# Fitting a nanobody to an acidic helical surface

A surface crowded with aspartate and glutamate is expensive to cover. Its carboxylates are comfortable in water, and a binder that displaces that water has to offer hydrogen bonds or opposite charges in return. Such a site, formed by helices of a YozE SAM-like domain-containing protein from Sphingobium, was the target for this nanobody.

Target sequence: MDTNEQGEAFGAWLLKQAGRDDWIGTLAKKAKNDPKFQKSLTPDDLRKRLHDAGAEGDSFEALDDAEAEWLNA

Starting nanobody: EVQLVESGGGVVQPGGSLRLSCAASGFTFSISRMYWYRQAAGIERELIASISYDGRAHYVDSVKGRFTISRDNSENTMYLQMNSLRAEDTGLYYCTALAPELIGGGWQRVLYWGQGTLVTVSS

Predicted structure:
């Protein structure tokens, strides 16, 4: 899915979540600090990047929950 | 037909406890991520807890240490044990599922919502 009900791409939405005081906010802060992060990324795009980078399970947990929040937005 | 049916809400005094249940059907519960959201009057719904298919849990700071999310995959049921309740915990509590579905020959994740159960914390 390329956008949520509000028409926002996942990557763009995630960058707005860095102010959260939760596990999703931690992922958002990492995305904000990554110069290669693109606003057009889908959840599956980011999942592949995390897999290729050997990310820890907590990052995948946060991504899954961020996807749910993005779909709810 | 997907159904998520919350129960266990009610009126309780501050410091009290409640246990919410969410009975699920119509999707593969055992591989789905599950959530509790709450909505206080005049506020947007907020995510408060998540649980993976195998029981790994996450909580927002405001409920950490007081609330426990859990699941029983054999009963297709998720729970929220709420302890040390405060007035600010008052709200409508929703069960939500992020379920993998086969749509148009491809897998995608679909978000399902329950109707909510009301929790009122008042003296």
């Amino acid at each position: 899915m390329d956008t949520n009900e509000q028409g926002e791409a996942f990557g763009a939405w995630l960058l707005k979540q860095a102010g959260r005081d939760d596990w999703i906010g931690t992922l958002a802060k990492k995305a904000k600090n990554d110069p290669k992060f693109q606003k057009s990324l889908t959840p599956d795009d980011l999942r592949k990047r995390l897999h290729d980078a050997g990310a820890e399970g907590d990052s995948f947990e946060a991504l899954d929950d961020a996807e749910a929040e993005w779909l709810n937005a | 037909e997907v159904q998520l049916v919350e129960s266990g809400g009610g009126v309780v005094q501050p410091g009290g406890s409640l246990r919410l249940s969410c009975a699920a059907s119509g999707f593969t519960f055992s591989i789905s991520r599950m959530y509790w959201y709450r909505q206080a009057a005049g506020i947007e719904r907020e995510l408060i807890a998540s649980i993976s298919y195998d029981g790994r849990a996450h909580y927002v700071d405001s409920v950490k240490g007081r609330f426990t999310i859990s699941r029983d995959n054999s009963e297709n049921t998720m729970y929220l044990q709420m302890n040390s309740l405060r007035a600010e915990d008052t709200g409508l509590y929703y069960c939500t599922a992020l379920a993998p579905e086969l749509i148009g020959g491809g897998w995608q994740r679909v978000l399902y919502w329950g109707q909510g159960t009301l929790v009122t914390v008042s003296s």

All structures and outcomes here were computed, not measured. Residues are numbered sequentially along each chain, without an antibody numbering scheme.

In the starting model, the nanobody's R33, Y35 and S50 converged on target D65, while its R56 and R109 paired with nearby acids. The framework took part too: binder Y37 and L47 met target E69, and binder R45 and W113 met target N72. Each candidate was made from the best design so far and compared with it.

## 1. Y35N and Y59S

With Y35N in CDR1 and Y59S in CDR2, the nanobody was predicted to bind far more weakly. Y35 had hydrogen-bonded to target D65 and rested against D65 and A68, whereas Y59 only grazed target W23. The model found no reliable placement for the candidate. Losing the reach of Y35 is the likelier cause, though the swaps were not separated.

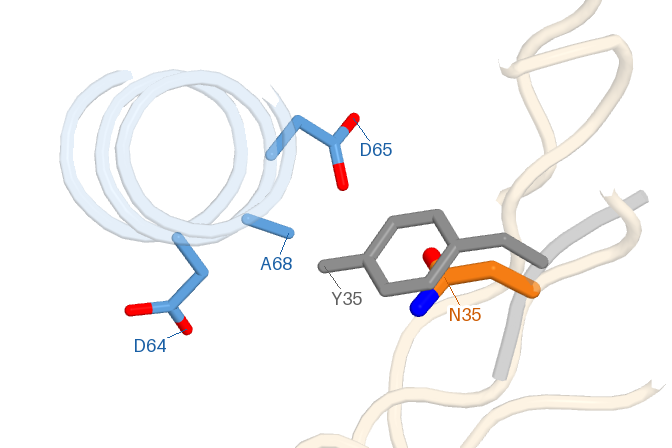
Y35N beside target D64, D65 and A68, with the old side chain in gray, the new one in orange and target residues in blue. Only one of the repeated predictions is pictured each time, with dashes for its possible hydrogen bonds; the discussion ignores those that don't recur across predictions.

## 2. S50E and L98Y

Pairing S50E in CDR2 with L98Y in CDR3 was computed to be strongly unfavorable. S50 had formed a hydrogen bond with target D65, and L98 had lain against target A68. The new contacts were uncertain, but a glutamate beside D65 would be expected to repel it, and the larger tyrosine may have added crowding.

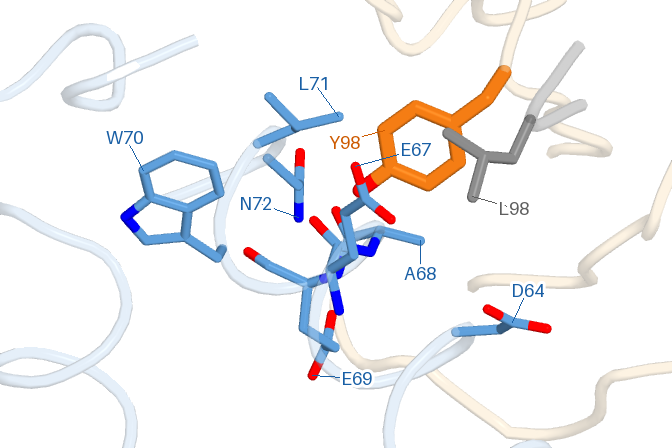
L98Y laid onto the earlier design's pose, near target D64, E67, A68 and L71.

## 3. L98W and R109W

The CDR3 swaps L98W and R109W came out far behind in the prediction. They replaced the leucine on target A68 and an arginine that formed salt bridges with target D64 and E67. No dependable complex emerged, so added bulk, lost charge or both could have been responsible.

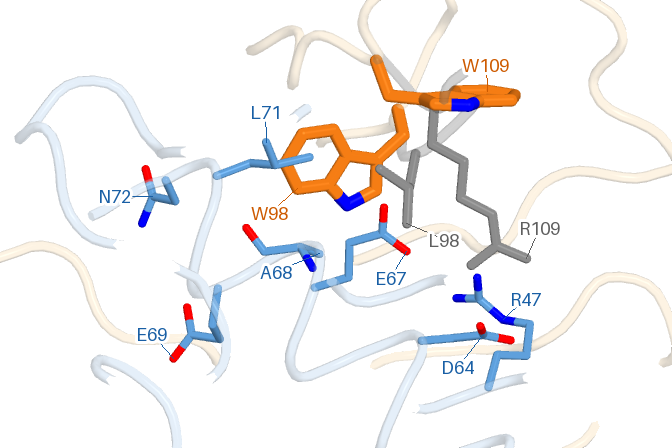
R109W and L98W overlaid on the earlier pose, with target R47, D64, E67 and A68.

## 4. Y35L, L98Q and Q108L

A candidate carrying Y35L, L98Q and Q108L was much less likely to bind, by the model. Leucine cannot make the hydrogen bond that Y35 gave target D65, and glutamine is a more polar neighbor for target A68 than L98 was. Q108, in CDR3, had merely brushed target M1. Without a trustworthy pose, the blame could not be divided.

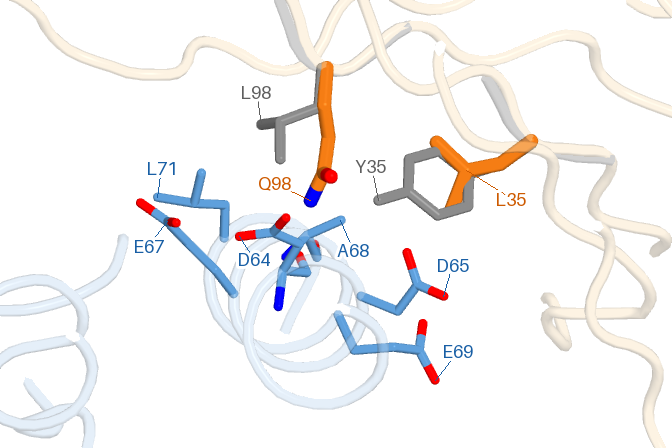
Y35L and L98Q placed on the earlier pose, among target D64, D65, E67 and A68.

## 5. H58W

On its own, H58W in CDR2 was predicted to impair binding severely. The histidine had sat against target W23. A larger ring might seem a good partner for that tryptophan, but the model could no longer settle on a complex, which suggests limited room.

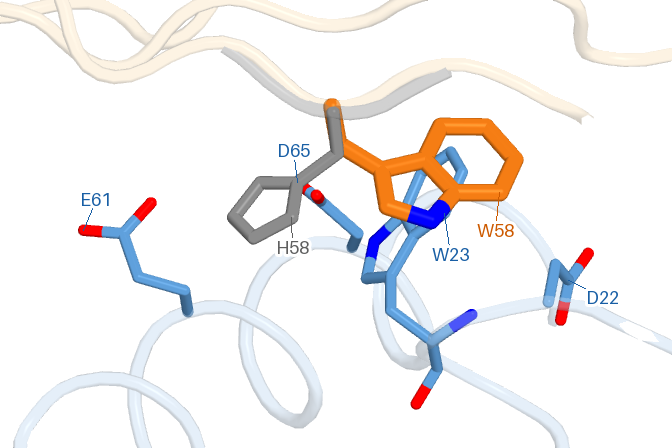
H58W superimposed on the earlier pose, with target D22, W23, E61 and D65.

## 6. P100L and Q108R

With P100L and Q108R in CDR3, the nanobody was predicted to bind more tightly. Position 100 had no lasting target contact before or after, and position 108 traded a glancing touch on target M1 for one on D2. Elsewhere, binder L98 gained contact with target D64, and binder R109 moved a salt bridge from target D64 to D44.

Removing proline may have let the loop adjust, and extra positive charge may have suited the acidic surface. Both swaps were carried forward in the best design so far.

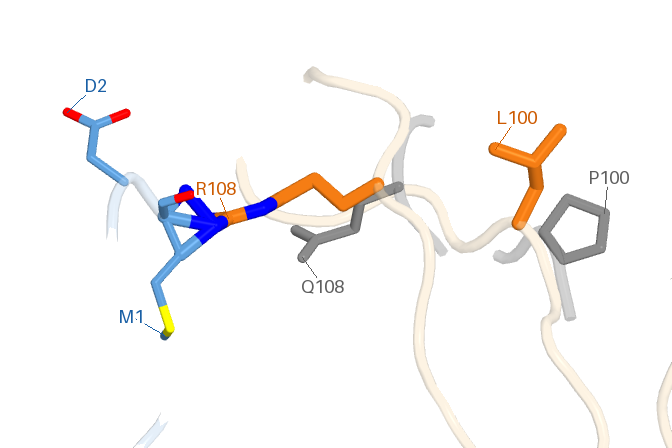
Q108R and P100L, shown with target M1 and D2.

## 7. G106P, W107Y and R109H

The CDR3 combination of G106P, W107Y and R109H came out ahead in the prediction. Positions 106 and 107 made no steady contact with the target in either form. R109 had paired with target D44 and E67 while lying near the positive target R47. H109 gave up both the salt bridges and that repulsion, and held E67 through packing and a hydrogen bond.

Proline might also have stiffened the loop, but this comparison could not say which swap helped. All three joined the best design so far.

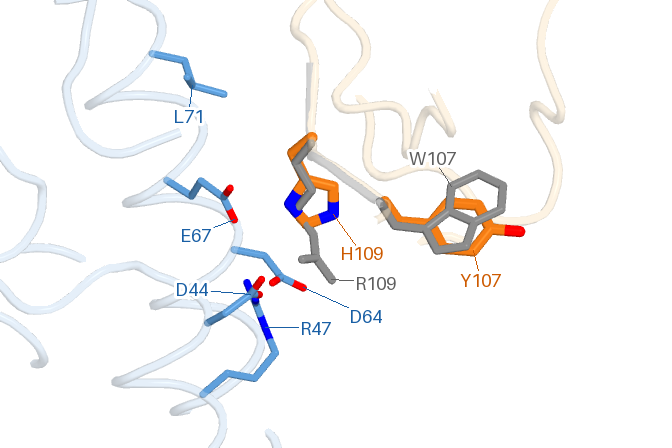
R109H and W107Y, with target D44, R47, D64 and E67.

## 8. H58W

Tried on the updated design, H58W was computed to be highly unfavorable. By now the histidine both touched target W23 and hydrogen-bonded to target E61. Tryptophan again left the complex unresolved, so the changes in CDR3 had apparently done nothing to accommodate it.

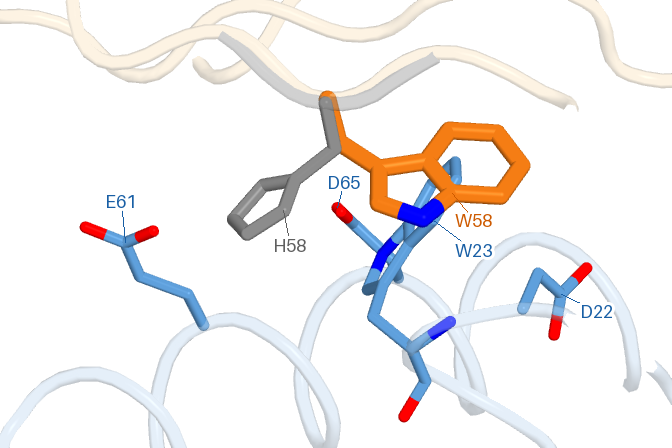
H58W laid onto the earlier pose, beside target D22, W23, E61 and D65.

## 9. R33H

The CDR1 swap R33H made the nanobody far less likely to bind, by the model. Arginine had stretched along target E61 and D64 and formed a salt bridge with D65. No convincing pose remained. Histidine is shorter and mostly neutral, so it probably could not serve this cluster of acids.

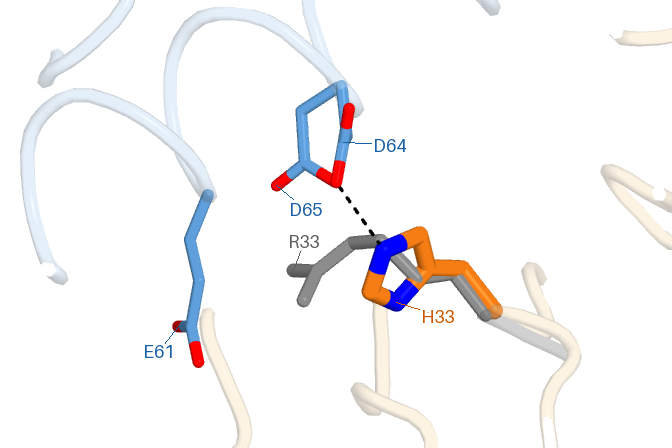
R33H next to target E61, D64 and D65.

## 10. Y35K

The Y35K candidate was predicted to bind much more weakly. Lysine offered a positive charge near target D65, but removed the hydroxyl bonded to it and the ring covering target D65 and A68. The lysine's own contacts could not be established. Complementary charge seemed a poor substitute for the tyrosine's fit.

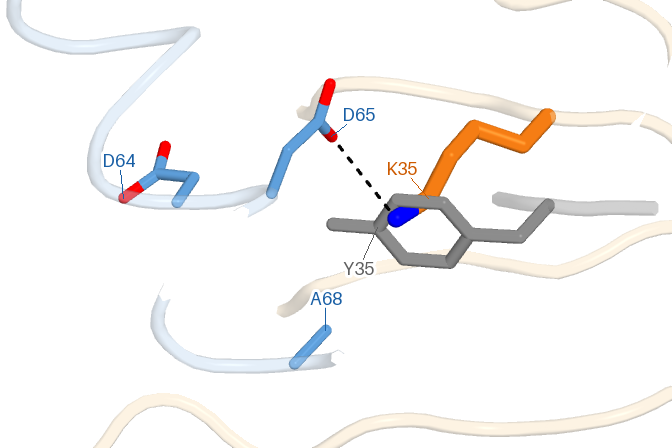
Y35K with target D64, D65 and A68.

## 11. R56S, R108K and H109R

Together, R56S in CDR2 and R108K and H109R in CDR3 came out far behind in the prediction. R56 had lain against target E61 and formed a salt bridge with it, while serine hardly reached it. K108 lost the contact that R108 had by then made with target M1. R109 regained salt bridges to target D44 and E67, though it pressed against target R47.

The lost grip on E61 is a plausible cause, but no single swap was isolated.

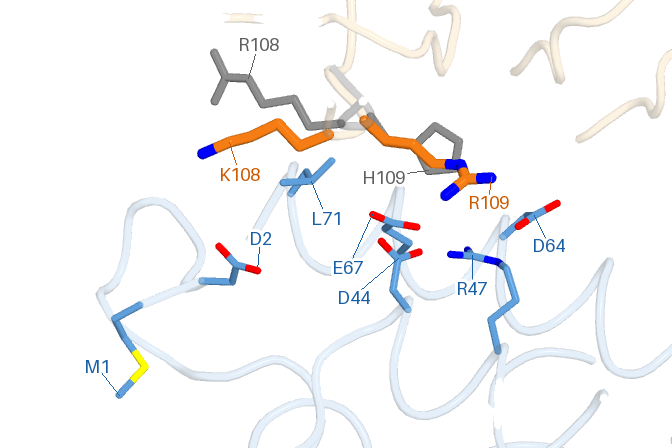
H109R and R108K, with target M1, D44, R47 and E67.

## 12. L111W

Near the end of CDR3, L111W was predicted to impair binding greatly. Leucine had nestled among target A68, L71 and N72, an uncharged stretch of the site. The model could not place the tryptophan version with confidence, perhaps because a broad, rigid ring did not fit there.

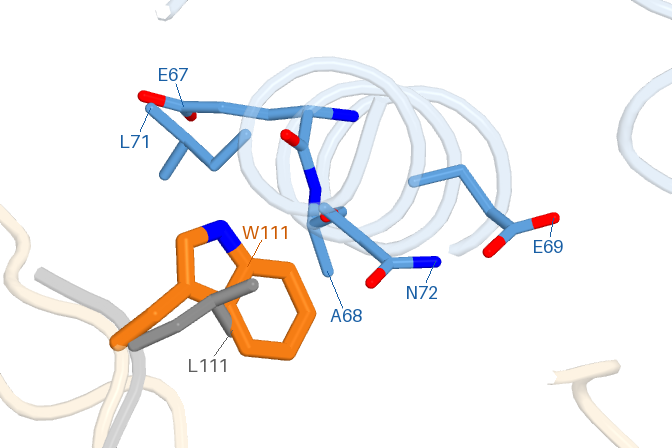
L111W overlaid on the earlier pose, near target A68, L71 and N72.

## 13. L98Y

Taken alone, L98Y was computed to be very unfavorable. In the best design so far, this leucine rested against target D64 and E67, and with tyrosine no clear binding arrangement was found. The swap thus hurt the prediction even without S50E, possibly by crowding the helix.

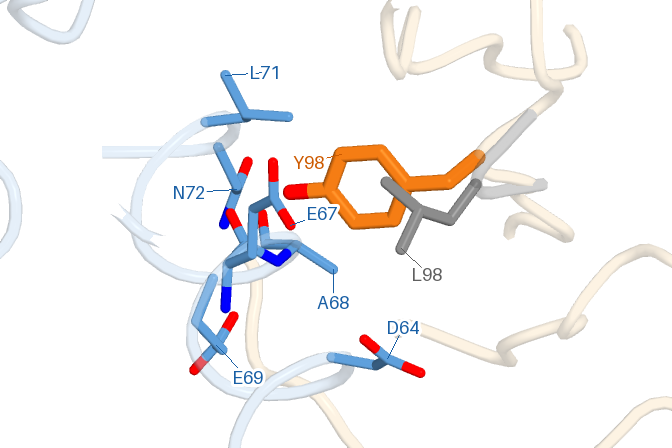
L98Y set on the earlier pose, with target D64, E67 and A68.

## 14. H109N

The swap H109N left predicted binding about the same. Like histidine, asparagine lay against target E67 and hydrogen-bonded to it, so the two appeared to do the same job. Binder V60 picked up contact with target W23, while binder R108 lost target M1. The swap was not kept.

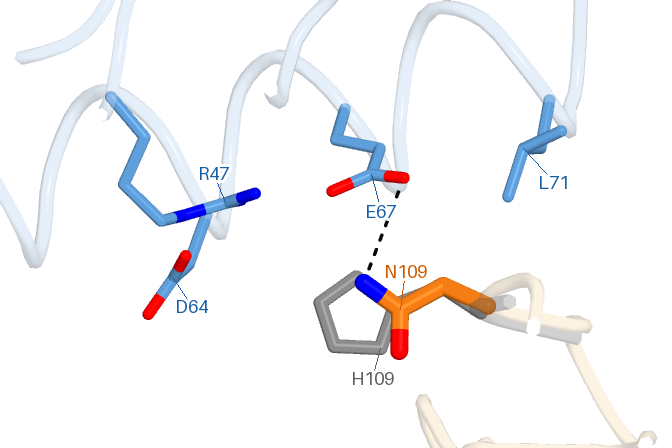
H109N beside target R47, D64, E67 and L71.

## 15. H109R

By itself, H109R was predicted to improve binding. Arginine replaced the hydrogen bond to target E67 with salt bridges to D64 and E67, apparently outweighing repulsion from target R47. Binder R33 gained a salt bridge to target E61, binder Y35 bonded to the backbone of target D64, and binder L98 exchanged target A68 for E67. Binder L47 lost target W23, and binder H58 lost its bond to target E61.

This became the best design so far. In hindsight, candidate 7 probably owed its gain to G106P, W107Y or both, and candidate 11 its loss to R56S, R108K or both.

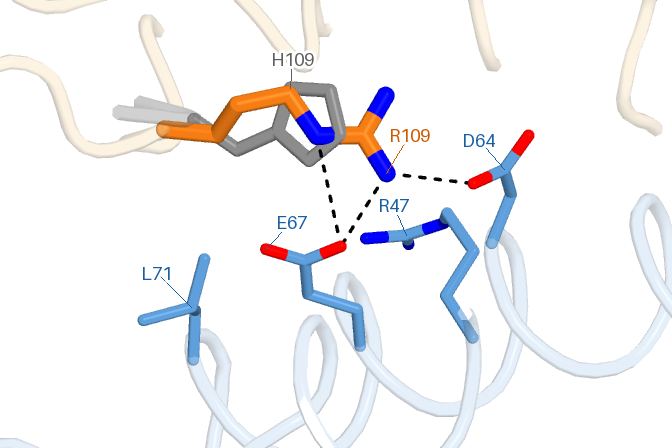
H109R among target R47, D64, E67 and L71.

## 16. R109E

After the charge reversal R109E, the nanobody was far less likely to bind, by the model. Glutamate might have paired with target R47, but it also faced target D64 and E67, the arginine's former partners. No reliable pose was obtained, consistent with the acids dominating this spot.

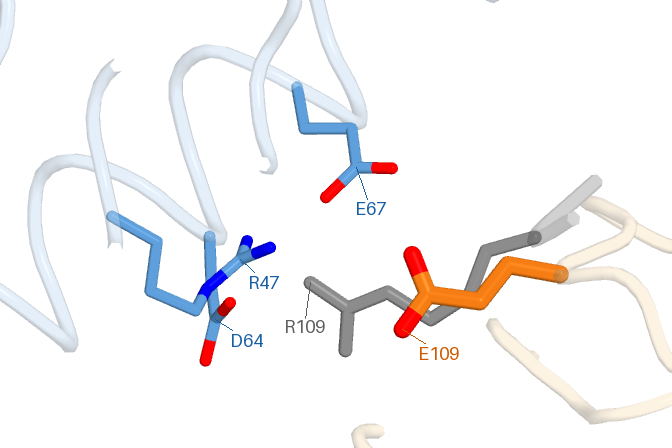
R109E superimposed on the earlier pose, with target R47, D64 and E67.

## 17. R33K and L98R

The candidate with R33K and L98R was predicted to bind far more weakly. R33 had bridged to target E61 and D65, and L98 had touched target D64 and E67. Their replacements' contacts were undetermined. Lysine keeps the charge but lacks arginine's broad hydrogen-bonding head, while arginine may have been too long for position 98.

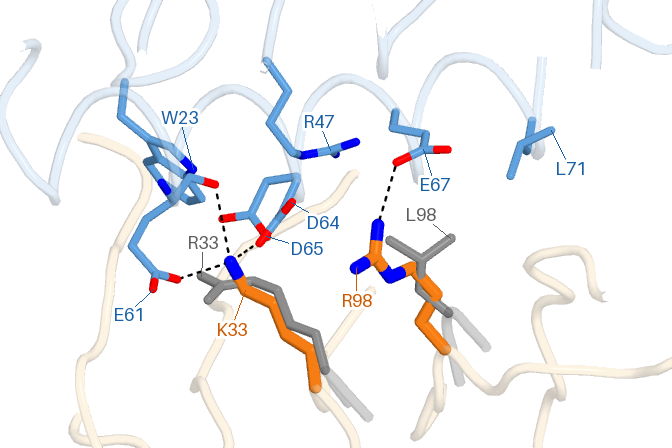
R33K and L98R, with target E61, D64, D65 and E67.

## 18. R33H, S50Y and H58V

Combining R33H, S50Y and H58V was computed to be strongly unfavorable. The swaps removed the arginine and serine that held target D65, along with the histidine against target W23, and the complex became uncertain. R33H had already fared badly alone, so little could be learned about the other two.

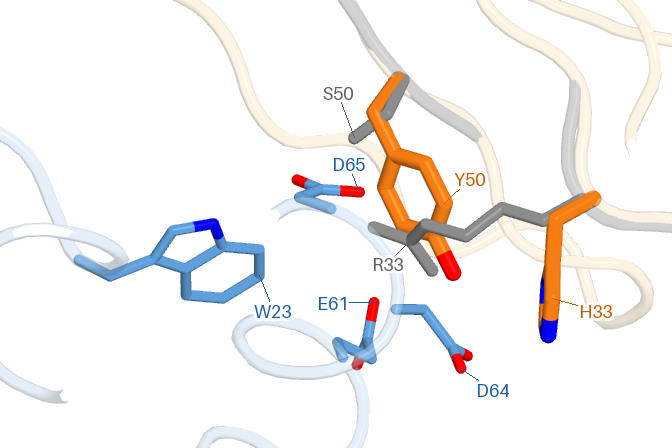
R33H and S50Y laid onto the earlier pose, near target W23, E61, D64 and D65.

## 19. L111Y

With L111Y, the design came out far behind in the prediction. Tyrosine replaced the leucine tucked against target A68, L71 and N72 and, like tryptophan, gave no dependable pose. Both results suggest that this patch has little tolerance for large aromatic rings.

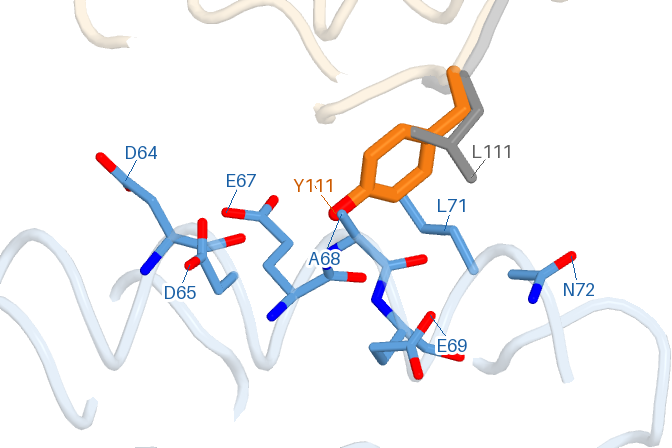
L111Y overlaid on the earlier pose, beside target A68, L71 and N72.

## What this target wants from a binder

Candidate 15 was the best design overall. It carried P100L, G106P, W107Y and Q108R, had a confidently modelled interface, and was predicted to bind much more tightly than the start.

Final nanobody: EVQLVESGGGVVQPGGSLRLSCAASGFTFSISRMYWYRQAAGIERELIASISYDGRAHYVDSVKGRFTISRDNSENTMYLQMNSLRAEDTGLYYCTALALELIGGPYRRVLYWGQGTLVTVSS

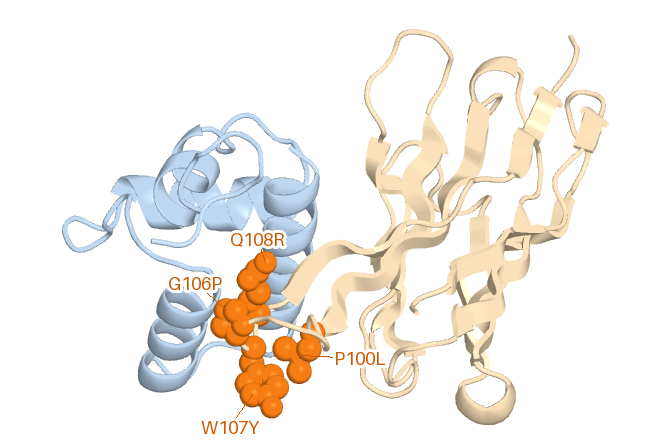
The whole final complex, with the target in pale blue, the binder in pale orange and side chains that differ from the start as orange spheres.

The predictions favored keeping the central contacts and tuning CDR3 around them, since the retained swaps all lay at positions with little or no target contact.

Against the acids, they favored arginine at binder position 33 for target E61 and D65, and tyrosine at 35 for its hydrogen bond to target D65 and its packing on A68. At binder position 109, arginine facing target D64 and E67 came out ahead of histidine, which asparagine roughly matched. Binder S50 and R56 also looked worth keeping, though they were changed only alongside other residues. The framework contacts with target E69 and N72 persisted but went untested.

For packing, the predictions favored moderate size: histidine at binder position 58 against target W23, and leucines at 98 and 111. They argued against larger aromatic rings at those positions, against an acid at 109, and against assuming that an acidic target will welcome a positive charge in place of a well-fitted side chain such as Y35.